Fitting a nanobody to a Streptomyces phosphopantetheine-binding protein

This site poses a mixed chemical problem: exposed phenylalanines and a methionine sit among acidic side chains and small polar residues, on helices and loops. A binder has to cover the greasy parts without stranding polar groups that would otherwise bond to water. The target is a phosphopantetheine-binding protein from Streptomyces, possibly just one domain of it, and the binder is a nanobody. All structures here are computed models, and every binding outcome is a computational prediction drawn from them, not a measurement.

Target sequence: MDDRSLFTDAPAVPALDETEAAVVRLWEEALQVRPLGRDDNFFEMGGTSMLAVRICGGVERLLGFRPTADQVFDTDTLAEFAALVRAAAPVAAPALVRAA

Starting nanobody: QVQLVESGGGSVQAGGSLRLSCAASGSIGSIIFMGWFRQAPGKEREGVAALYWGTGKAYYANSVKGRFTVSLDNAKNTVYLQMNSLKPEDTALYYCAADVSFRGGGINSEFYDYWGQGTQVTVSA

A model of the two together, with the target as the first chain:
């Protein structure tokens, strides 16, 4: 039994690239809900404003830049958030998150 | 200080519709998120939907997706909950709540700062 079933009947759709996989791990750690997938909405899976701020700090620690909490609030899915992260990553960032 | 007043509750038959309103007054500039919560007799209060005040983006509990819609009228400082295809299990006292401390936005009522008095929704089979 997984934590996911408390929030949705839909299966987790797997990450498509390394950036999405990294975001999945950050969200799973913050939300304590597993498994998560690329189609999931942060707040519908139990997110809060405080956890969104924690996510932003996690991205900063991993990638060296800090997204805004608004960027978590305004995206419909994990994949959309990962796309914002991918687009904003510094040119010198590891290939893992710079691939857009 | 934020004051919230719900209205629009009532009785309907299953399959019917109702629209709830939550009028906000006071320090409304401090509102970050609005949430809708409900509590049925003998059950714990549960989150129904939430809305980010900045853009009006809404998100929903799984049990109401596709049936309920949240919207914001900035001119009237009022959040609406449109409830369609109502079921008997939607019967509950419905509350709106406001997050001003940047802790809410989710479906967990513990993090919302201000609450309305509630409006009753009753759905008969």
């Amino acid at each position: 039994m997984d934590d996911r079933s408390l929030f949705t009947d839909a299966p987790a759709v797997p990450a498509l690239d390394e950036t999405e996989a990294a975001v999945v791990r950050l969200w799973e750690e913050a939300l304590q809900v597993r498994p998560l997938g690329r189609d999931d909405n942060f707040f519908e899976m139990g997110g809060t404003s405080m956890l969104a701020v924690r996510i932003c700090g996690g991205v900063e620690r991993l990638l060296g830049f800090r997204p805004t909490a608004d960027q978590v609030f305004d995206t419909d899915t994990l994949a959309e958030f990962a796309a914002l992260v991918r687009a904003a990553a510094p040119v010198a960032a590891p290939a893992l998150v710079r691939a857009a | 200080q934020v004051q919230l007043v719900e209205s629009g509750g009532g009785s309907v038959q299953a399959g019917g519709s109702l629209r709830l309103s939550c009028a906000a007054s006071g320090s409304i500039g401090s509102i970050i998120f609005m949430g809708w919560f409900r509590q049925a007799p003998g059950k714990e209060r549960e989150g129904v939907a939430a809305l980010y005040w900045g853009t009006g983006k809404a998100y929903y509990a799984n049990s109401v997706k596709g049936r309920f819609t949240v919207s914001l009228d900035n001119a009237k400082n009022t959040v609406y909950l449109q409830m369609n295809s109502l079921k008997p299990e939607d019967t509950a006292l419905y509350y709106c709540a406001a997050d001003v401390s940047f802790r809410g936005g989710g479906i967990n009522s513990e993090f919302y700062d201000y609450w309305g008095q509630g409006t009753q929704v009753t759905v008969s089979a």

Numbering runs sequentially along each chain, without an antibody scheme, and all swaps are in the nanobody. At the start, its Phe33 (CDR1) lies against target Phe43 and Phe73. In CDR2, Tyr52 hydrogen-bonds to target Asp70 and Lys57 forms a salt bridge with target Asp76, while CDR3 covers the area around target Ser49. This design is the first lead, and each round builds on the current lead.

Round 1 tries Thr55Ile in CDR2 with Phe111Leu in CDR3, and the calculation disfavors the pair. The original residues only graze target Asp74 and Thr48, respectively, and the variant has no reliable pose. Losing a hydroxyl beside an aspartate could be costly, but such faint contacts explain little.

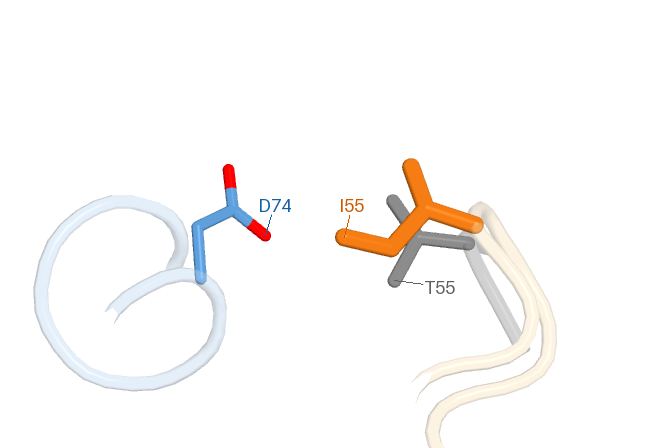
Thr55Ile near target Asp74, with the old side chain gray, the new one orange and target residues blue. These views use one predicted model apiece and draw its polar contacts as dashes; some don't hold up in repeat predictions, and the text doesn't count them.

Round 2 combines Trp53Thr in CDR2 with Ile107Arg in CDR3 and is predicted to weaken binding greatly. Neither original residue holds a steady contact, so the interface doesn't explain why the model cannot place this variant. The tryptophan might support the nanobody's own loops.

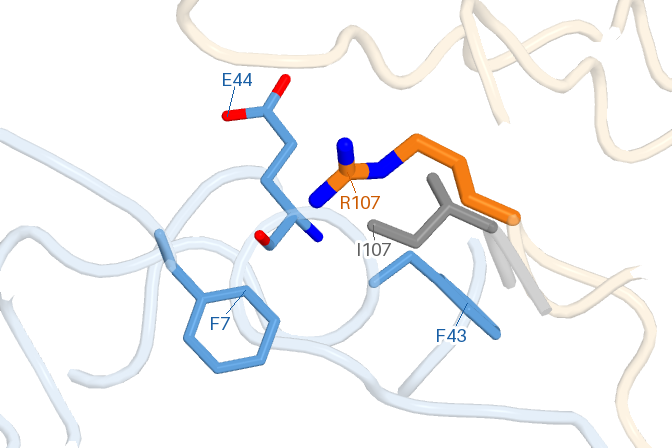
Ile107Arg overlaid on the earlier pose, with target Phe7, Phe43 and Glu44.

In round 3, the CDR3 swaps Gly104Arg and Gly106Phe are strongly disfavored by the calculation. Gly104 hydrogen-bonds through its backbone to target Ser49, and Gly106 skims target Phe43 and Gly47. No dependable pose remains, perhaps because bulky side chains cannot fit where the loop runs so close.

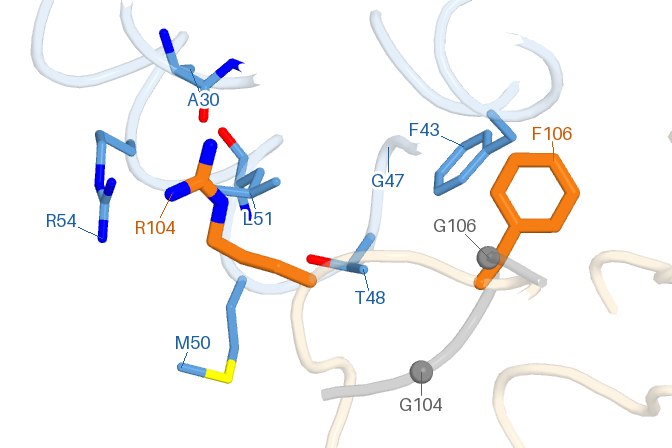
Gly104Arg and Gly106Phe overlaid on the earlier pose, with target residues including Phe43, Gly47, Thr48 and Met50.

Round 4 brings Arg103Tyr and Phe111Asp, both in CDR3, and is predicted to strengthen binding. Tyrosine rests on target Met50 as arginine did, and an uncharged ring plausibly suits methionine better. Position 111 gives up its light touch on target Thr48, while nanobody Thr55 and Asn108 settle against target Asp74 and Gly46. The credit cannot be divided, and both swaps enter the current lead.

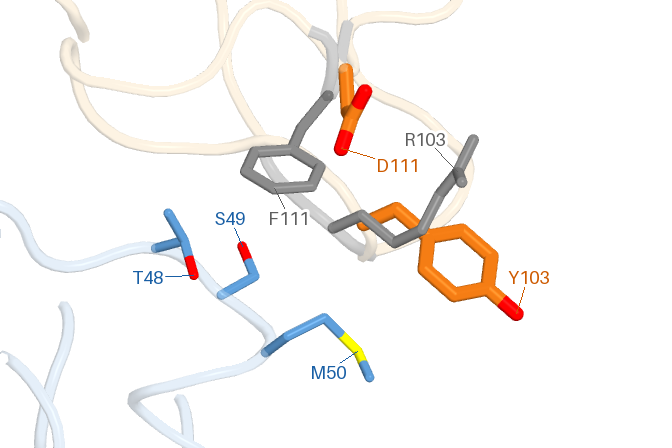
Arg103Tyr and Phe111Asp with target Thr48, Ser49 and Met50.

Round 5 pairs Phe33Met with Lys57Asn, and predicted binding weakens sharply. Methionine lacks the ring that meets target Phe43 and Phe73, and neutral asparagine cannot replace the salt bridge to target Asp76. Either loss could explain why no trustworthy pose emerges.

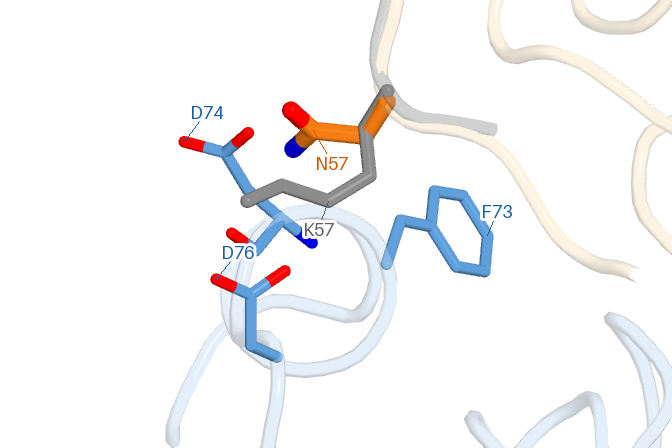
Lys57Asn overlaid on the earlier pose, with target Phe73, Asp74 and Asp76.

For round 6, the swaps are Gly104Asn and Asn108His in CDR3, which the calculation disfavors. Histidine stays on target Gly46, reaches Phe7, and moves its hydrogen bond from the Gly46 backbone to that of Glu44. Asn104 only brushes target Ser49, while nanobody Gly105 takes over the backbone bonding and Tyr103 bonds to the target Met50 backbone. Nanobody Asn62 leaves target Phe7. Together with round 3, this suggests that the loop sits best with glycine at 104, though neither round isolates it.

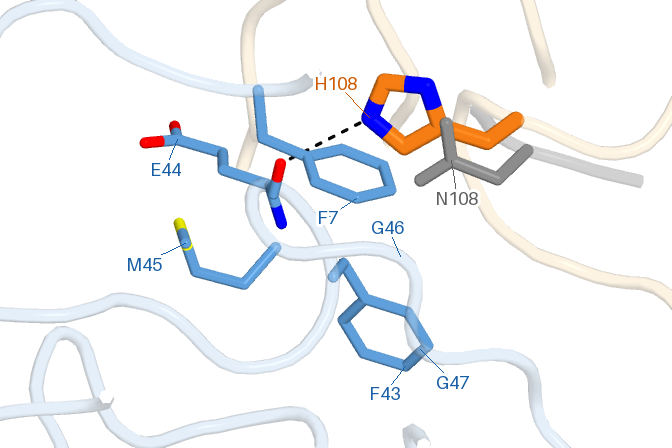
Asn108His with target Phe7 and the stretch from Phe43 to Gly47.

Round 7 tests Gly105Arg and Ser109Tyr in CDR3, with a much weaker interaction predicted. Gly105 lightly touches target Phe43, Gly47, Thr48 and Ser49, and Ser109 grazes Thr48. The enlarged loop finds no convincing pose, so crowding is a reasonable guess.

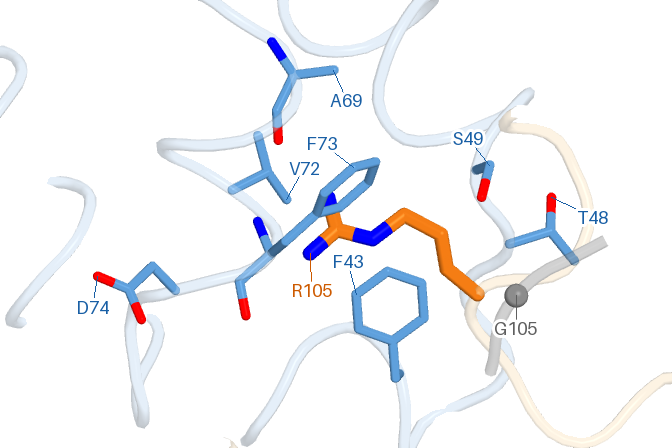
Gly105Arg overlaid on the earlier pose, with target residues including Phe43, Thr48, Ser49 and Phe73.

Tyr52His and Tyr103Ser, in round 8, are heavily disfavored by the calculation. The tyrosines cover target Phe73 and Met50, respectively, and the variant cannot be placed with confidence. Both replacements are smaller and more polar, which probably leaves those greasy side chains less well covered.

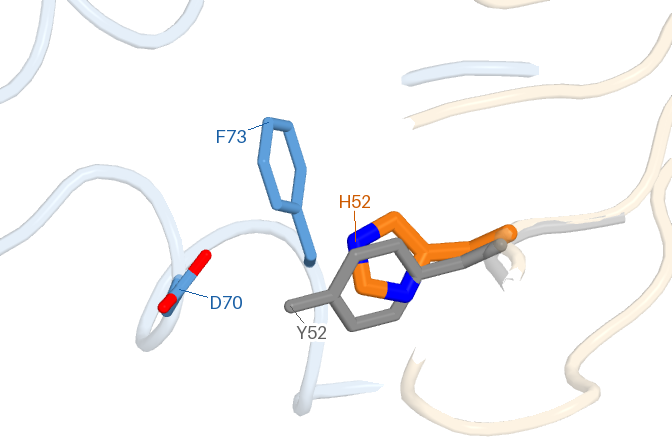
Tyr52His with target Asp70 and Phe73.

Round 9 makes Phe33Gln and Tyr103Lys, and is predicted to weaken binding substantially. An amide replaces the ring against target Phe43 and Phe73, a charge replaces the ring on target Met50, and the pose becomes uncertain. Since the starting design tolerates arginine at 103, suspicion leans toward losing Phe33.

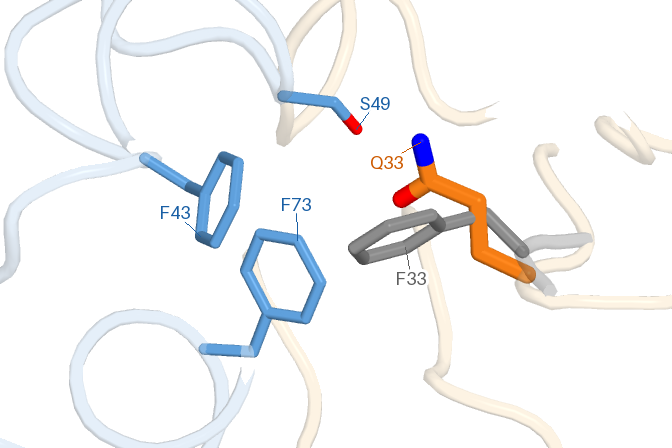
Phe33Gln overlaid on the earlier pose, with target Phe43, Ser49 and Phe73.

In round 10 come Gly106Thr and Asn108Ile, a pair the calculation strongly disfavors. Isoleucine cannot reproduce the asparagine side chain's hydrogen bond to the target Gly46 backbone, and branched threonine may restrict the loop beside target Phe43 and Gly47. There is no firm pose to check either idea against.

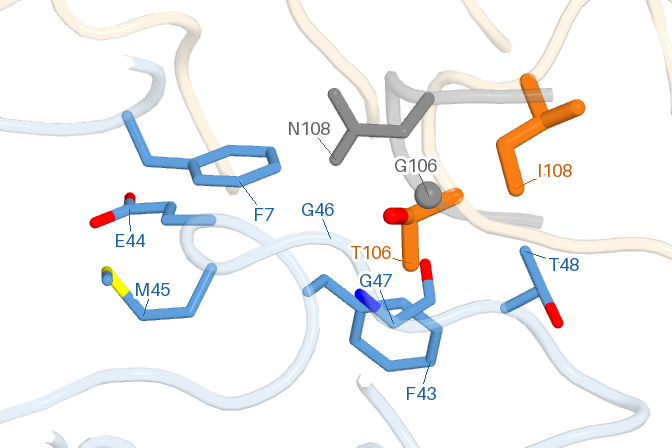
Asn108Ile and Gly106Thr overlaid on the earlier pose, with target Phe7 and Phe43 through Thr48.

Round 11 changes CDR2 with Tyr52Ile and Tyr59Gln, and binding is predicted to weaken markedly. Tyr52 leans on target Phe73, while Tyr59 lies along target Asn41, Phe43 and Glu44 and hydrogen-bonds to the Phe73 backbone. The variant has no settled pose, plausibly because neither replacement combines a broad ring with a polar tip.

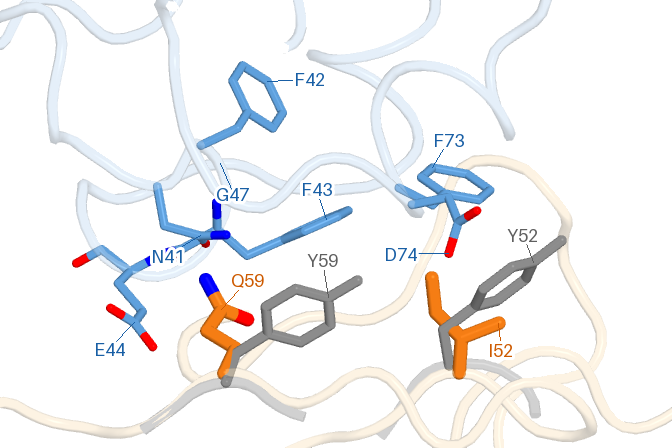
Tyr59Gln and Tyr52Ile overlaid on the earlier pose, with target residues including Asn41, Phe43, Glu44 and Phe73.

Round 12 joins Tyr52His to Asp99Tyr in CDR3, and the calculation disfavors it by a wide margin. Asp99 only grazes target Ser49, whereas Tyr52 covers target Phe73. Again no reliable pose appears. Every replacement of Tyr52 has fared badly, which suggests that it matters, although each came with another swap.

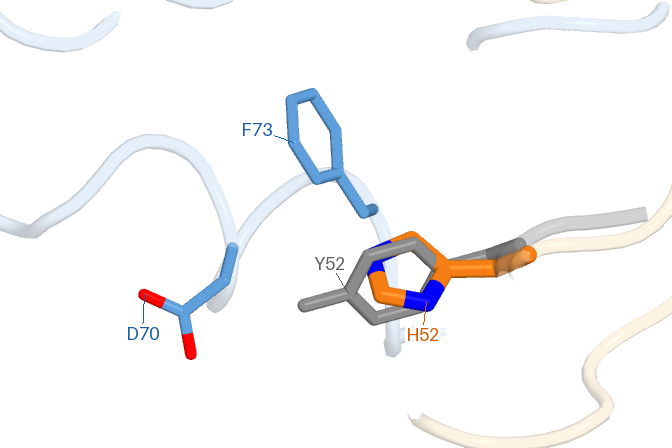
Tyr52His overlaid on the earlier pose, with target Asp70 and Phe73.

With Tyr103Leu and Asn108Arg in round 13, predicted binding is essentially unchanged. Leucine still sits on target Met50, so that contact does not require a ring. Arginine keeps touching target Gly46 and reaches Phe7, but drops the backbone hydrogen bond. Gains and losses may cancel, and the current lead stays.

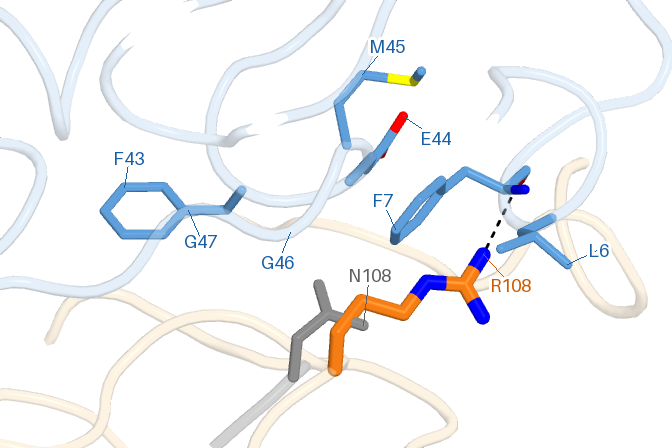
Asn108Arg with target Leu6, Phe7 and Phe43 through Gly47.

Round 14 introduces Val100Thr and Phe102Gln in CDR3, and is favored by the calculation. Position 100 has no steady contact either way. Phe102 lay against target Ser49, Val53, Ala69 and Phe73, whereas Gln102 hydrogen-bonds through its backbone to Ser49. Nanobody Phe33 also reaches that serine, while Tyr59 loses target Asn41 and its bond to Phe73. The contacts don't readily explain a gain after so much lost packing, though the loop may sit more comfortably. Both swaps are carried forward.

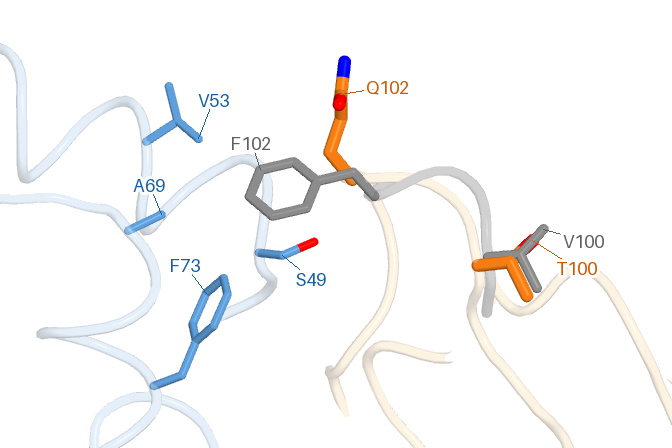
Phe102Gln and Val100Thr with target Ser49, Val53, Ala69 and Phe73.

Round 15 takes Ile107Arg with Ser109Pro, and the prediction is for far weaker binding. Ile107 now brushes target Phe43 and Glu44, and Ser109 grazes target Thr48. The model cannot place the variant confidently. Proline restricts the backbone and might distort CDR3, but either swap could be responsible.

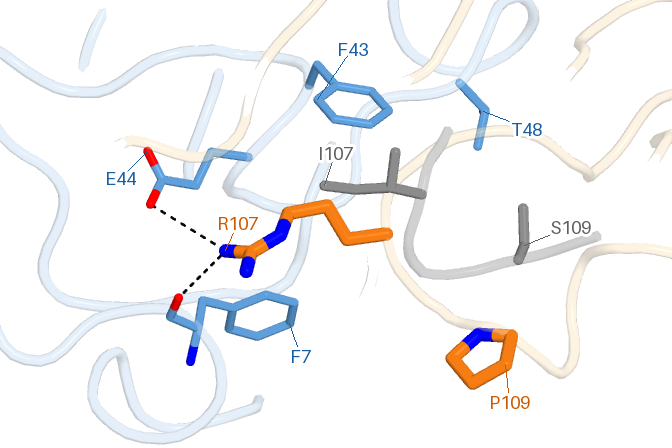
Ile107Arg and Ser109Pro with target Phe7, Phe43, Glu44 and Thr48.

Round 16 combines Asp99Leu with Ile107Arg and is predicted to strengthen binding. Where isoleucine scarcely reached, arginine lies against target Phe7, Phe43 and Glu44 and hydrogen-bonds to the Phe7 and Glu44 backbones, a good match for its long stem and polar tip. Leu99 has no steady contact. The pose shifts: nanobody Ile32 replaces Phe33 on target Ser49, Ala50 meets target Phe43, and Tyr52 regains its bond to target Asp70. Nanobody Lys57 and Tyr59 lose packing on target Asp76 and Glu44, respectively. Both swaps are kept. Given rounds 2 and 15, the arginine's value apparently depends on the residues around it.

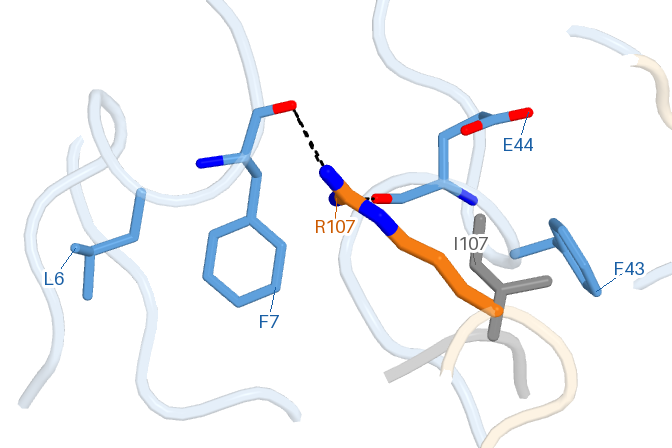
Ile107Arg with target Leu6, Phe7, Phe43 and Glu44.

That design is the best overall, with a confidently modeled interface and far stronger predicted binding than the start. It carries Asp99Leu, Val100Thr, Phe102Gln, Arg103Tyr, Ile107Arg and Phe111Asp, all in CDR3.

Final nanobody: QVQLVESGGGSVQAGGSLRLSCAASGSIGSIIFMGWFRQAPGKEREGVAALYWGTGKAYYANSVKGRFTVSLDNAKNTVYLQMNSLKPEDTALYYCAALTSQYGGGRNSEDYDYWGQGTQVTVSA

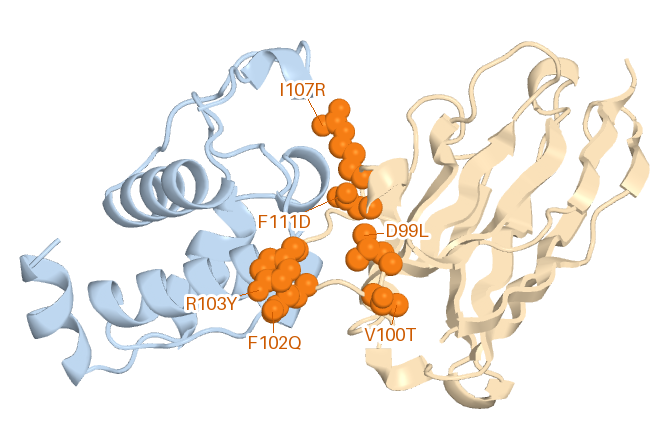
The whole final complex, with the target pale blue, the nanobody pale orange and the side chains that differ from the start as orange spheres.

For this target, the predictions favor aromatic cover over Phe43 and Phe73, supplied by nanobody Phe33, Tyr52 and Tyr59. The acidic edge suits polar partners: nanobody Tyr52 for target Asp70, Thr55 for Asp74, and a positive Lys57 for Asp76. Target Met50 takes a sizable side chain with nonpolar surface at nanobody position 103, such as tyrosine or leucine. Target Ser49 and Met50 also offer backbone hydrogen bonds, met by nanobody Gln102, while Arg107, alongside Leu99, engages target Phe7, Phe43 and Glu44.

The calculations argue against enlarging nanobody glycines 104 to 106, putting tyrosine or proline at 109, or stripping the rings from 33, 52 and 59. Because every swap came with a partner, these preferences are best supported in the combinations tried.